Biochemist: The target is the mitochondrial ribosome-recycling factor from Rhabditida: MCTPLFVGSSRLARYCLQARLPHYCFLASRIHSSVINSKVRRTEKIKKQSSSVLHSALVASEKNALVQGALKEMKEMEAVLCDELVKHFSLQVDLRIYEDLLVKLEKGGESKMSHLGRVSLKSPRMVMINFVDNPSAIKWAKLAIQKSHLNVTPQQEGAVLYIPVPRMTRERREQLAHDAKVKIFSDYKKALNDIYVRFDKSNQSSVKQDEMHQTRQVLLDVKHAMESRGMELIEKKRNELLTEVV

The starting nanobody, numbered sequentially along its chain, is: QVQLVESGGGLVQAGGSLTLSCVASGRTFSFPYMGWFRQAPGKEREFVAAINWNDGSTNYADSVKGRFTISRDDAKNTVYLQMNSLKPEETAVYYCAAKYFSIPYFGRDDFNYWGQGTQVTVSS

This is the structural model for those sequences.
Amino acid sequence: MCTPLFVGSSRLARYCLQARLPHYCFLASRIHSSVINSKVRRTEKIKKQSSSVLHSALVASEKNALVQGALKEMKEMEAVLCDELVKHFSLQVDLRIYEDLLVKLEKGGESKMSHLGRVSLKSPRMVMINFVDNPSAIKWAKLAIQKSHLNVTPQQEGAVLYIPVPRMTRERREQLAHDAKVKIFSDYKKALNDIYVRFDKSNQSSVKQDEMHQTRQVLLDVKHAMESRGMELIEKKRNELLTEVV
Amino acid sequence: QVQLVESGGGLVQAGGSLTLSCVASGRTFSFPYMGWFRQAPGKEREFVAAINWNDGSTNYADSVKGRFTISRDDAKNTVYLQMNSLKPEETAVYYCAAKYFSIPYFGRDDFNYWGQGTQVTVSS
Repeated sequence: MCTPLFVGSSRLARYCLQARLPHYCFLASRIHSSVINSKVRRTEKIKKQSSSVLHSALVASEKNALVQGALKEMKEMEAVLCDELVKHFSLQVDLRIYEDLLVKLEKGGESKMSHLGRVSLKSPRMVMINFVDNPSAIKWAKLAIQKSHLNVTPQQEGAVLYIPVPRMTRERREQLAHDAKVKIFSDYKKALNDIYVRFDKSNQSSVKQDEMHQTRQVLLDVKHAMESRGMELIEKKRNELLTEVV
Repeated sequence: QVQLVESGGGLVQAGGSLTLSCVASGRTFSFPYMGWFRQAPGKEREFVAAINWNDGSTNYADSVKGRFTISRDDAKNTVYLQMNSLKPEETAVYYCAAKYFSIPYFGRDDFNYWGQGTQVTVSS
């Protein structure tokens, strides 16, 4: 999946540094490569019928500017879906919550935590904020964390705060899995349908009726393929959320 | 190609009022959330307000709550920000933003599309 990874930053999340997943191969490669359903071997009759239709559609898509435009926009929407799943449906600690926390200082001023100390991950569930260059801020930073809605207890060791972050509860993981399937997939399908409708509207101005009908069918096939790819991404994330061991 | 175009910025006296508009063009569908951010000179871009297109619910930064009102016009794909009792420290470039997903997170990285911004200057 799309799990970005940043080395040496204050932000350590599961990010994809390279697009090595089959769906990227589908969007960047020729029709016959990774586009065909990965379960082809198990459903021979469906595979045969499905492969023939998809093969014809994908060949036409290489030559058709409307289909290529729609595919490009739907690919961009898939990337937005991947990013959303990484940012808000991950079991990983989100350092932005700590970096952006406002700390009230002694003289009544406010500053972001990231301006007072260096925020990083010591381990998957341990946030570290280094105040070596600003040790007077530690007291105020600790108070800000304690007064926050984060429900965490900072532990000071010298010029460093360590913040153990509790694992996500089962109920929270189940809620995220539900939201991914219901809210996020619905939003994604609506966005893909809006792309389809716009490109089909341009297609309706075509002079040749047989080309217009063929193009419409390919646009529909591409939309449905992108919907299936999005569902696969969401189900993989849901499985990750629902099978995580405390 | 989604484009967000802001208008209504300008110069206003402290304590005055101003209404910003943002039109979503290039597509005819609505986003689940649209909203406003602002960036003062030398500062990070910060959240101001957002509106949920489905249920009309609103979210405001604490610094503007009670003085700013976000609203929408579904027929025009337009979002408005009514700014009352303006303070000099609210001088900034105001950016319209939109996101595809209905999850209520309002960090700058949570929004997918951005306008070019409109300058608001509040004189003391």

Structural biologist: All structures and binding changes here come from computer prediction, not laboratory measurement.

Biochemist: The first step makes F101R, I103F and Y105Q in the binder's CDR3. What do the original residues touch?

Structural biologist: F101 lies against the target's M77, V80, L81, E84, I184, D187 and Y188. I103 meets F89, D179 and I184, while Y105 rests on H88 and hydrogen-bonds to R172. Predicted affinity falls sharply, with no reliable pose. Arginine probably suits that largely hydrophobic patch poorly, though any of the three could be responsible. The starting design stays.

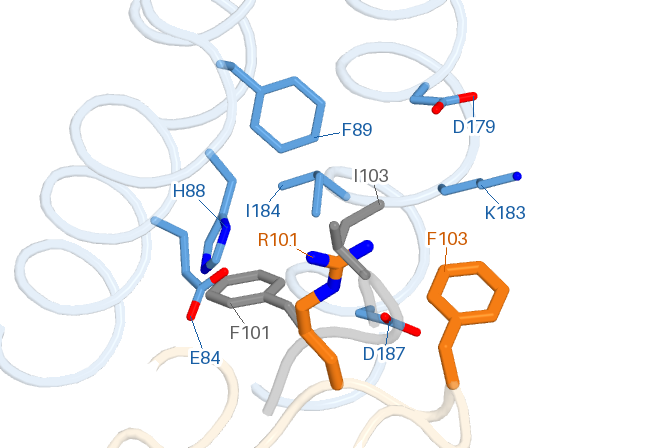
F101R and I103F near the target's E84, F89, I184 and D187, with old side chains gray, new ones orange and target residues blue. Only one of the repeated predictions is pictured each time, with dashes for its possible hydrogen bonds; the text counts only contacts that most of the models share.

Biochemist: What about F29L in CDR1 and D109S in CDR3?

Structural biologist: F29 leans on the target's D194, and D109's backbone hydrogen-bonds to K87. Predicted affinity rises, making this the running best. Leucine keeps the D194 contact, and serine adds a second hydrogen bond to K87, which may help, though the mutations' effects aren't separated.

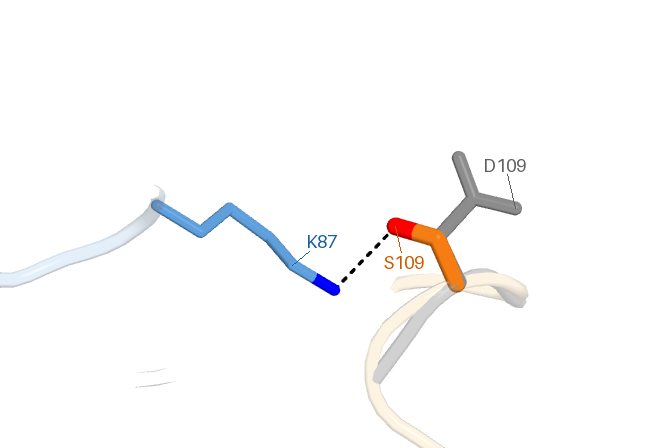
D109S beside the target's K87, with the old binder laid onto the new pose.

Biochemist: And L29A with D110T?

Structural biologist: L29 touches the target's D194. D110, in CDR3, forms a salt bridge with K87 and a hydrogen bond with H88, despite the like-charged E84 nearby. The pair is predicted to be very harmful and is dropped. No convincing pose emerges, perhaps because threonine cannot replace the charge pairing.

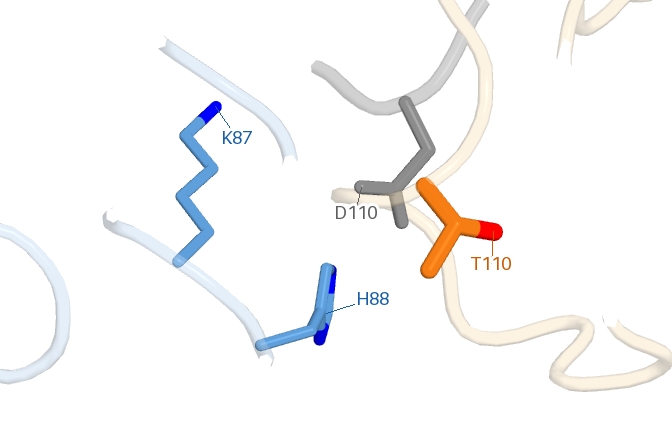
D110T beside the target's K87 and H88.

Biochemist: How do Y100F and Y105Q fare, both in CDR3?

Structural biologist: Y100 contacts the target's M77 and A191, and Y105 spans H88 and R172. Predicted affinity decreases, so neither is kept. F100 touches M77 and V80, while Q105 hydrogen-bonds to H88 but loses R172. The binder's S30 gains a bond to D194, but D110's salt bridge disappears. Those losses plausibly outweigh the gains.

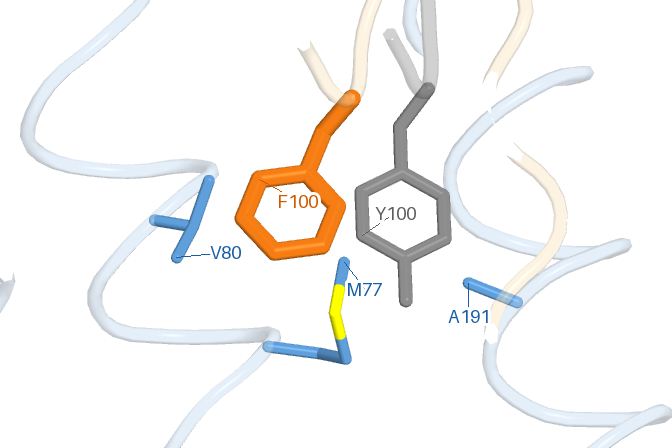
Y100F among the target's M77, V80 and A191.

Biochemist: Suppose we combine L29F, Y100W and F101Y.

Structural biologist: L29 sits on the target's D194, Y100 on M77 and A191, and F101 between the helical stretches carrying L81 and I184. Predicted affinity falls steeply, and the running best stands. The complex has no dependable pose. Enlarging two neighboring rings might crowd the site.

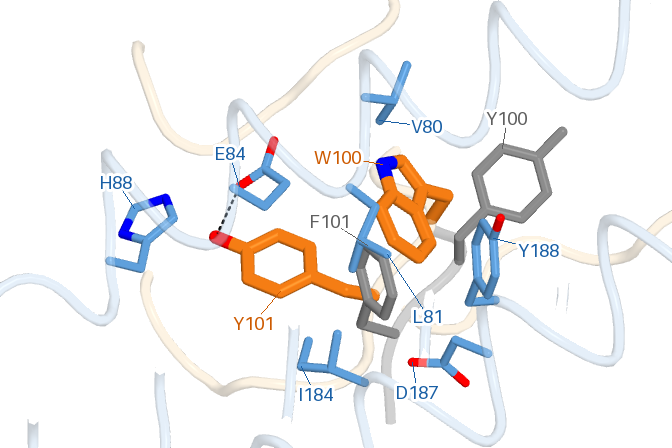
F101Y and Y100W near the target's V80, L81, I184 and Y188.

Biochemist: What happens with S30P in CDR1 and S109G?

Structural biologist: S30 grazes the target's K190 and D194, while S109 bonds twice to K87. Together they are predicted to be harmless, but bring no gain and aren't adopted. P30 has no lasting contact, and G109 only skims K87. However, the binder's T28 and L29 gain hydrogen bonds to D194, possibly compensating.

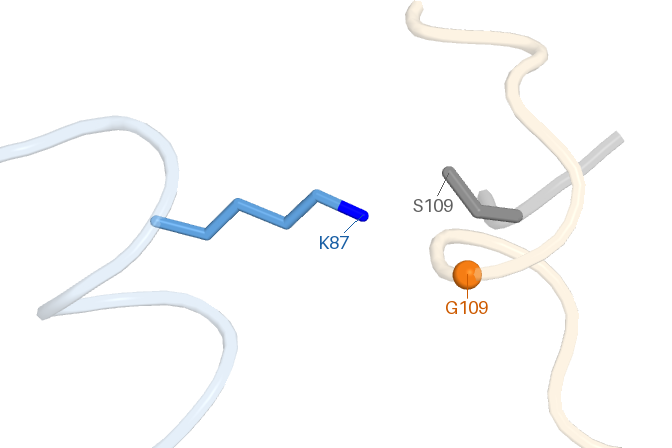
S109G next to the target's K87.

Biochemist: Next come P32D in CDR1, F101Y and D110K.

Structural biologist: P32 brushes the target's D187, F101 occupies the hydrophobic patch, and D110 holds K87 and H88. Predicted affinity decreases drastically, and the set is discarded. Without a trustworthy pose I can only suggest repulsion: aspartate near D187, and lysine near K87.

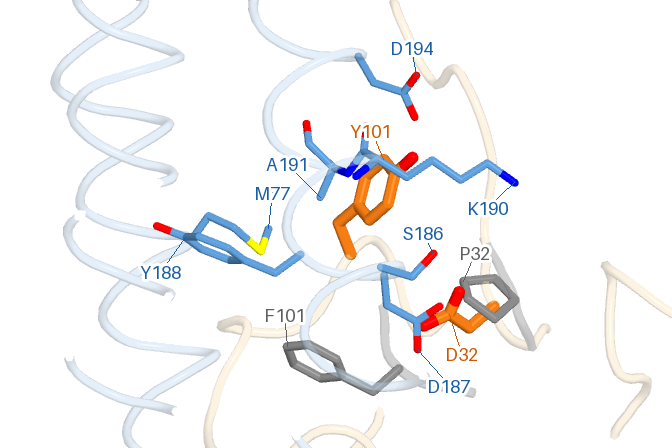
F101Y and P32D near the target's D187, Y188 and K190, with the variant laid onto the earlier design's pose.

Biochemist: And G26E in CDR1 with S102A in CDR3?

Structural biologist: G26 hardly reaches the target's R198, while S102 hydrogen-bonds to D187 through both backbone and side chain. These are predicted to be harmful, so we keep the running best. E26 gains a salt bridge to R198, but A102 retains only the backbone bond, and the binder's I103 loses D179 and K183. The serine hydroxyl may be worth more than the new charge pair.

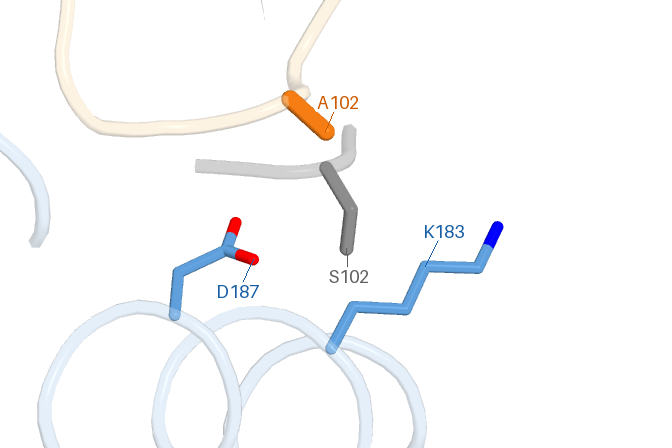
S102A by the target's K183 and D187.

Biochemist: What do I103W and D110E do?

Structural biologist: I103 contacts the target's F89, D179, K183 and I184, and D110 pairs with K87 and H88. Predicted affinity is essentially unchanged, as is the running best. Tryptophan reaches H88 and L176 but leaves K183, and the binder's Y105 loses its R172 bond. Glutamate preserves both the salt bridge and the H88 bond, suggesting that either acid can serve.

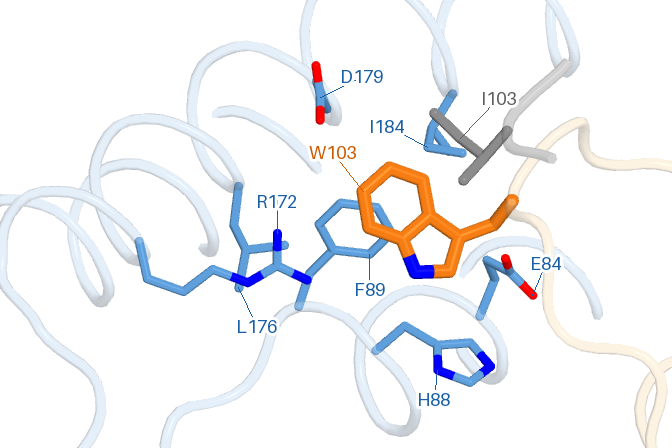
I103W among the target's H88, F89, L176 and I184.

Biochemist: Now take F101Y with D110Y.

Structural biologist: F101 nestles against the target's V80, L81, I184 and Y188, and D110 supplies the charge opposite K87. Predicted affinity falls heavily, no credible pose remains, and both are rejected. Burying a hydroxyl at 101 could be costly, but so could removing the acid, and F101Y never appears alone.

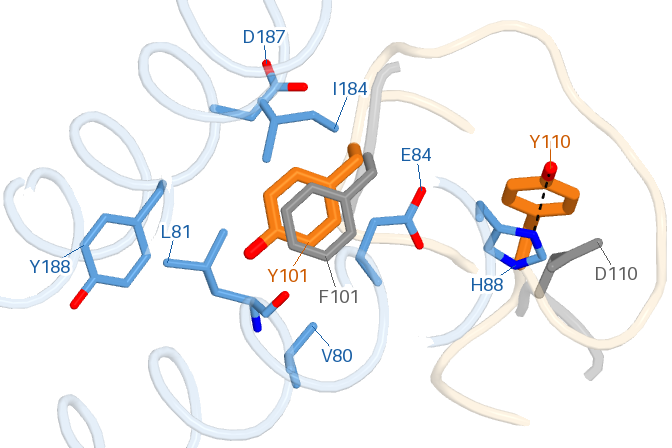
F101Y and D110Y near the target's L81, E84, H88 and Y188.

Biochemist: How about L29V with S30P?

Structural biologist: L29 rests against the target's D194, and S30 lightly touches K190 and D194. Predicted affinity increases, and this becomes the running best. V29 makes only glancing contact and P30 nothing steady, but the binder's T28 gains two hydrogen bonds to D194, and R27 no longer lies near the like-charged R198. Both changes also accompanied S30P earlier, so proline may be reshaping the loop.

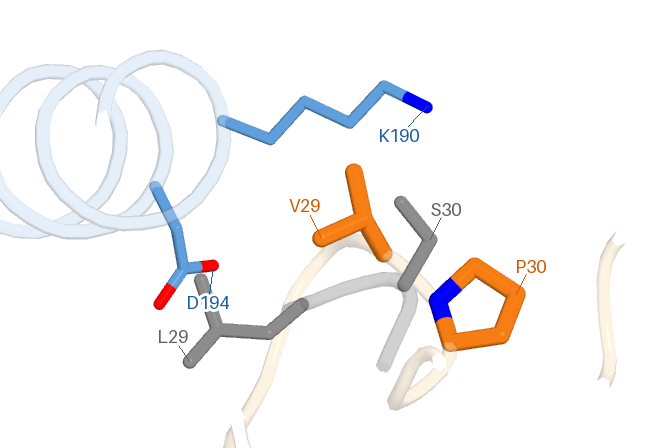
L29V and S30P near the target's K190 and D194.

Biochemist: What follows from Y105L and D110H?

Structural biologist: Both original residues touch the target's H88, with Y105 also bonding to R172 and D110 to K87. The combination is predicted to be severely harmful and isn't carried forward. Leucine finds no stable partner. Histidine keeps H88 but not the salt bridge, and the binder's S109 loses one K87 bond. The lost polar contacts are a likely cause.

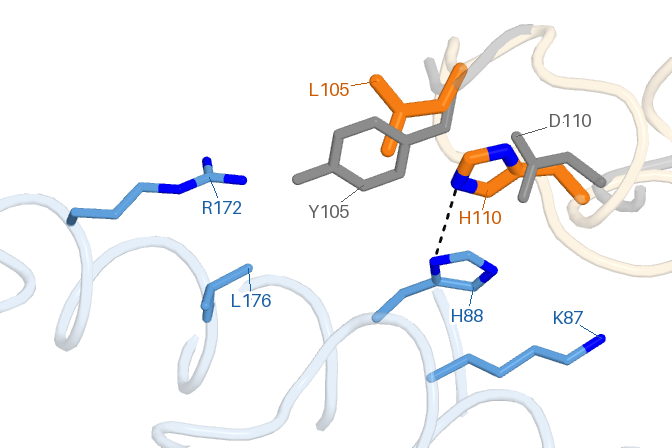
D110H and Y105L near the target's K87, H88 and R172.

Biochemist: And F101Q with N112E, also in CDR3?

Structural biologist: F101 covers the patch around the target's L81 and I184, whereas N112 just skims V80. Predicted affinity decreases greatly, so the running best holds. The pose is uncertain, but a polar amide seems a poor substitute for a ring against those nonpolar side chains.

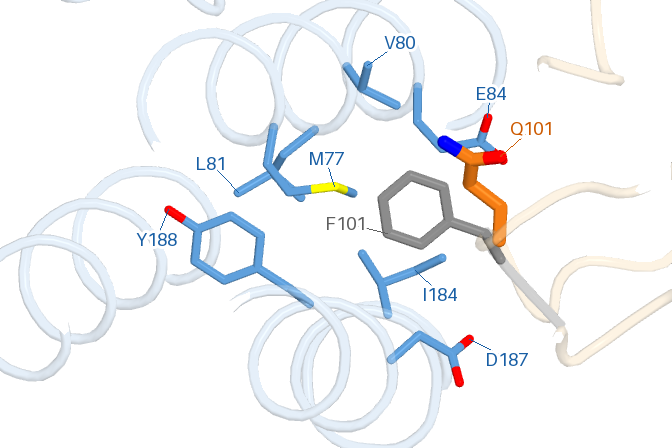
F101Q near the target's V80, L81, I184 and Y188, with the variant laid onto the earlier design's pose.

Biochemist: Then Y105K and D110L?

Structural biologist: Y105 links the target's H88 and R172, and D110 links K87 and H88. Predicted affinity falls a long way, and neither stays. Both replacements still touch H88, but lysine puts positive charge beside R172, and leucine offers neither salt bridge nor hydrogen bond. Simply touching H88 appears insufficient.

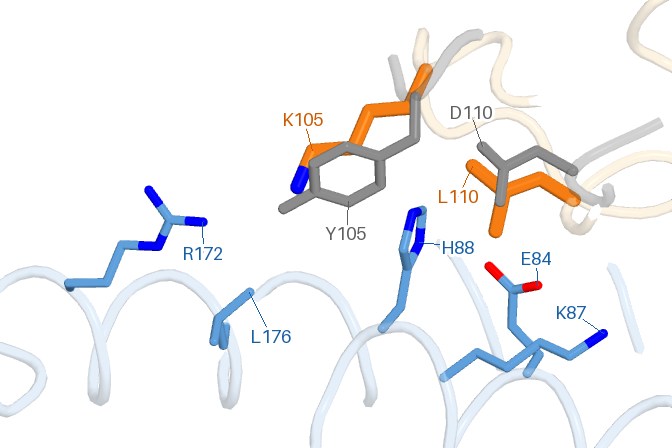
Y105K and D110L near the target's K87, H88 and R172.

Biochemist: What about P32L, I103P and D110S?

Structural biologist: P32 is at the edge of the target's D187, I103 lies against F89 and its neighbors, and D110 engages K87 and H88. The trio is predicted to be highly harmful and is set aside. The nanobody shifts: L32 settles on D187, but P103 and S110 have no consistent contacts, and T28 loses its bonds to D194. Loosening CDR3 at two points may explain the movement.

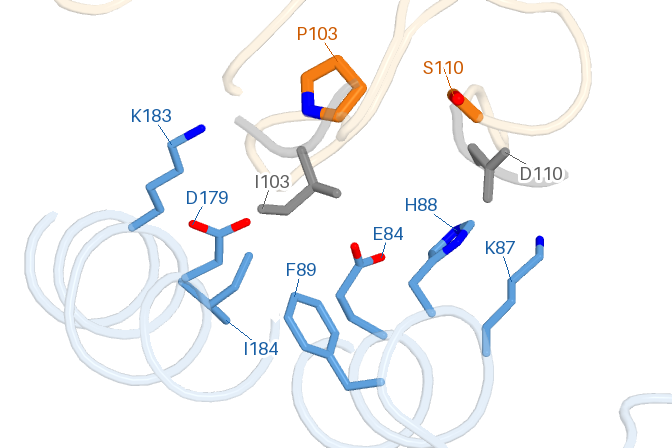
I103P and D110S near the target's K87, H88, F89 and I184.

Biochemist: And W53L in CDR2, with Y100V and I103T?

Structural biologist: W53 has no regular target contact. Y100 touches the target's M77, V80 and A191, and I103 touches F89, D179, K183 and I184. Predicted affinity rises, giving a new running best. L53 likewise has no steady partner, and V100 keeps only M77. T103 retains F89 and adds a hydrogen bond to E84. That bond may help, but no mutation is isolated, and the contacts don't explain any role for W53L.

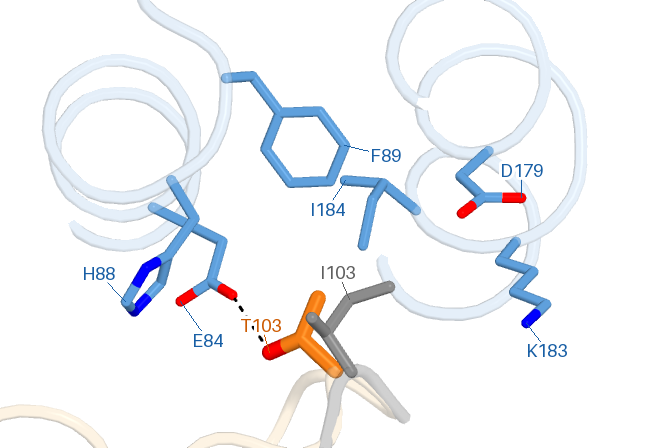
I103T near the target's E84, F89 and I184.

Biochemist: Which design is best overall?

Structural biologist: That one, with a confidently modelled interface and predicted affinity far above the start. It carries F29V, S30P, W53L, Y100V, I103T and D109S: QVQLVESGGGLVQAGGSLTLSCVASGRTVPFPYMGWFRQAPGKEREFVAAINLNDGSTNYADSVKGRFTISRDDAKNTVYLQMNSLKPEETAVYYCAAKVFSTPYFGRSDFNYWGQGTQVTVSS

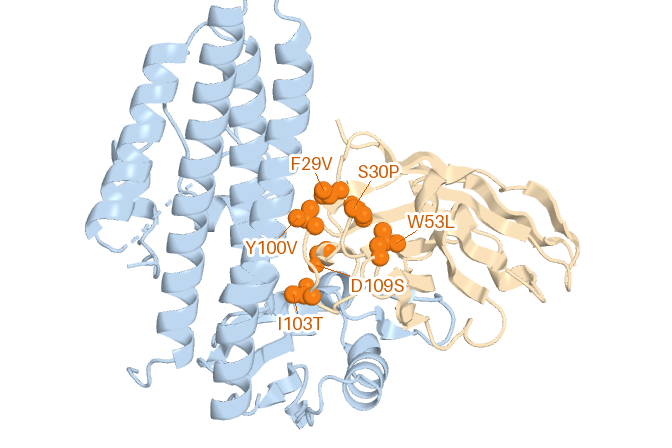
The whole final complex, with the target pale blue, the binder pale orange and side chains that differ from the start as orange spheres.

Biochemist: So what does this target want from a binder?

Structural biologist: The predictions favor a CDR3 with phenylalanine at 101, against the target's V80, L81, I184 and Y188, surrounded by polar partners. These are serine at 102 for D187, tyrosine at 105 for H88 and R172, and an acid at 110 for K87 and H88. Smaller residues can suffice at 100 and 103, with valine on M77 and threonine bonding to E84. The backbone at 109 bonds to K87, and CDR1 appears to benefit from presenting T28 to D194.

They disfavor polar or charged replacements at 101, losing the acid at 110, and giving up the ring at 105. Since every step changes several residues, each of these preferences remains an inference.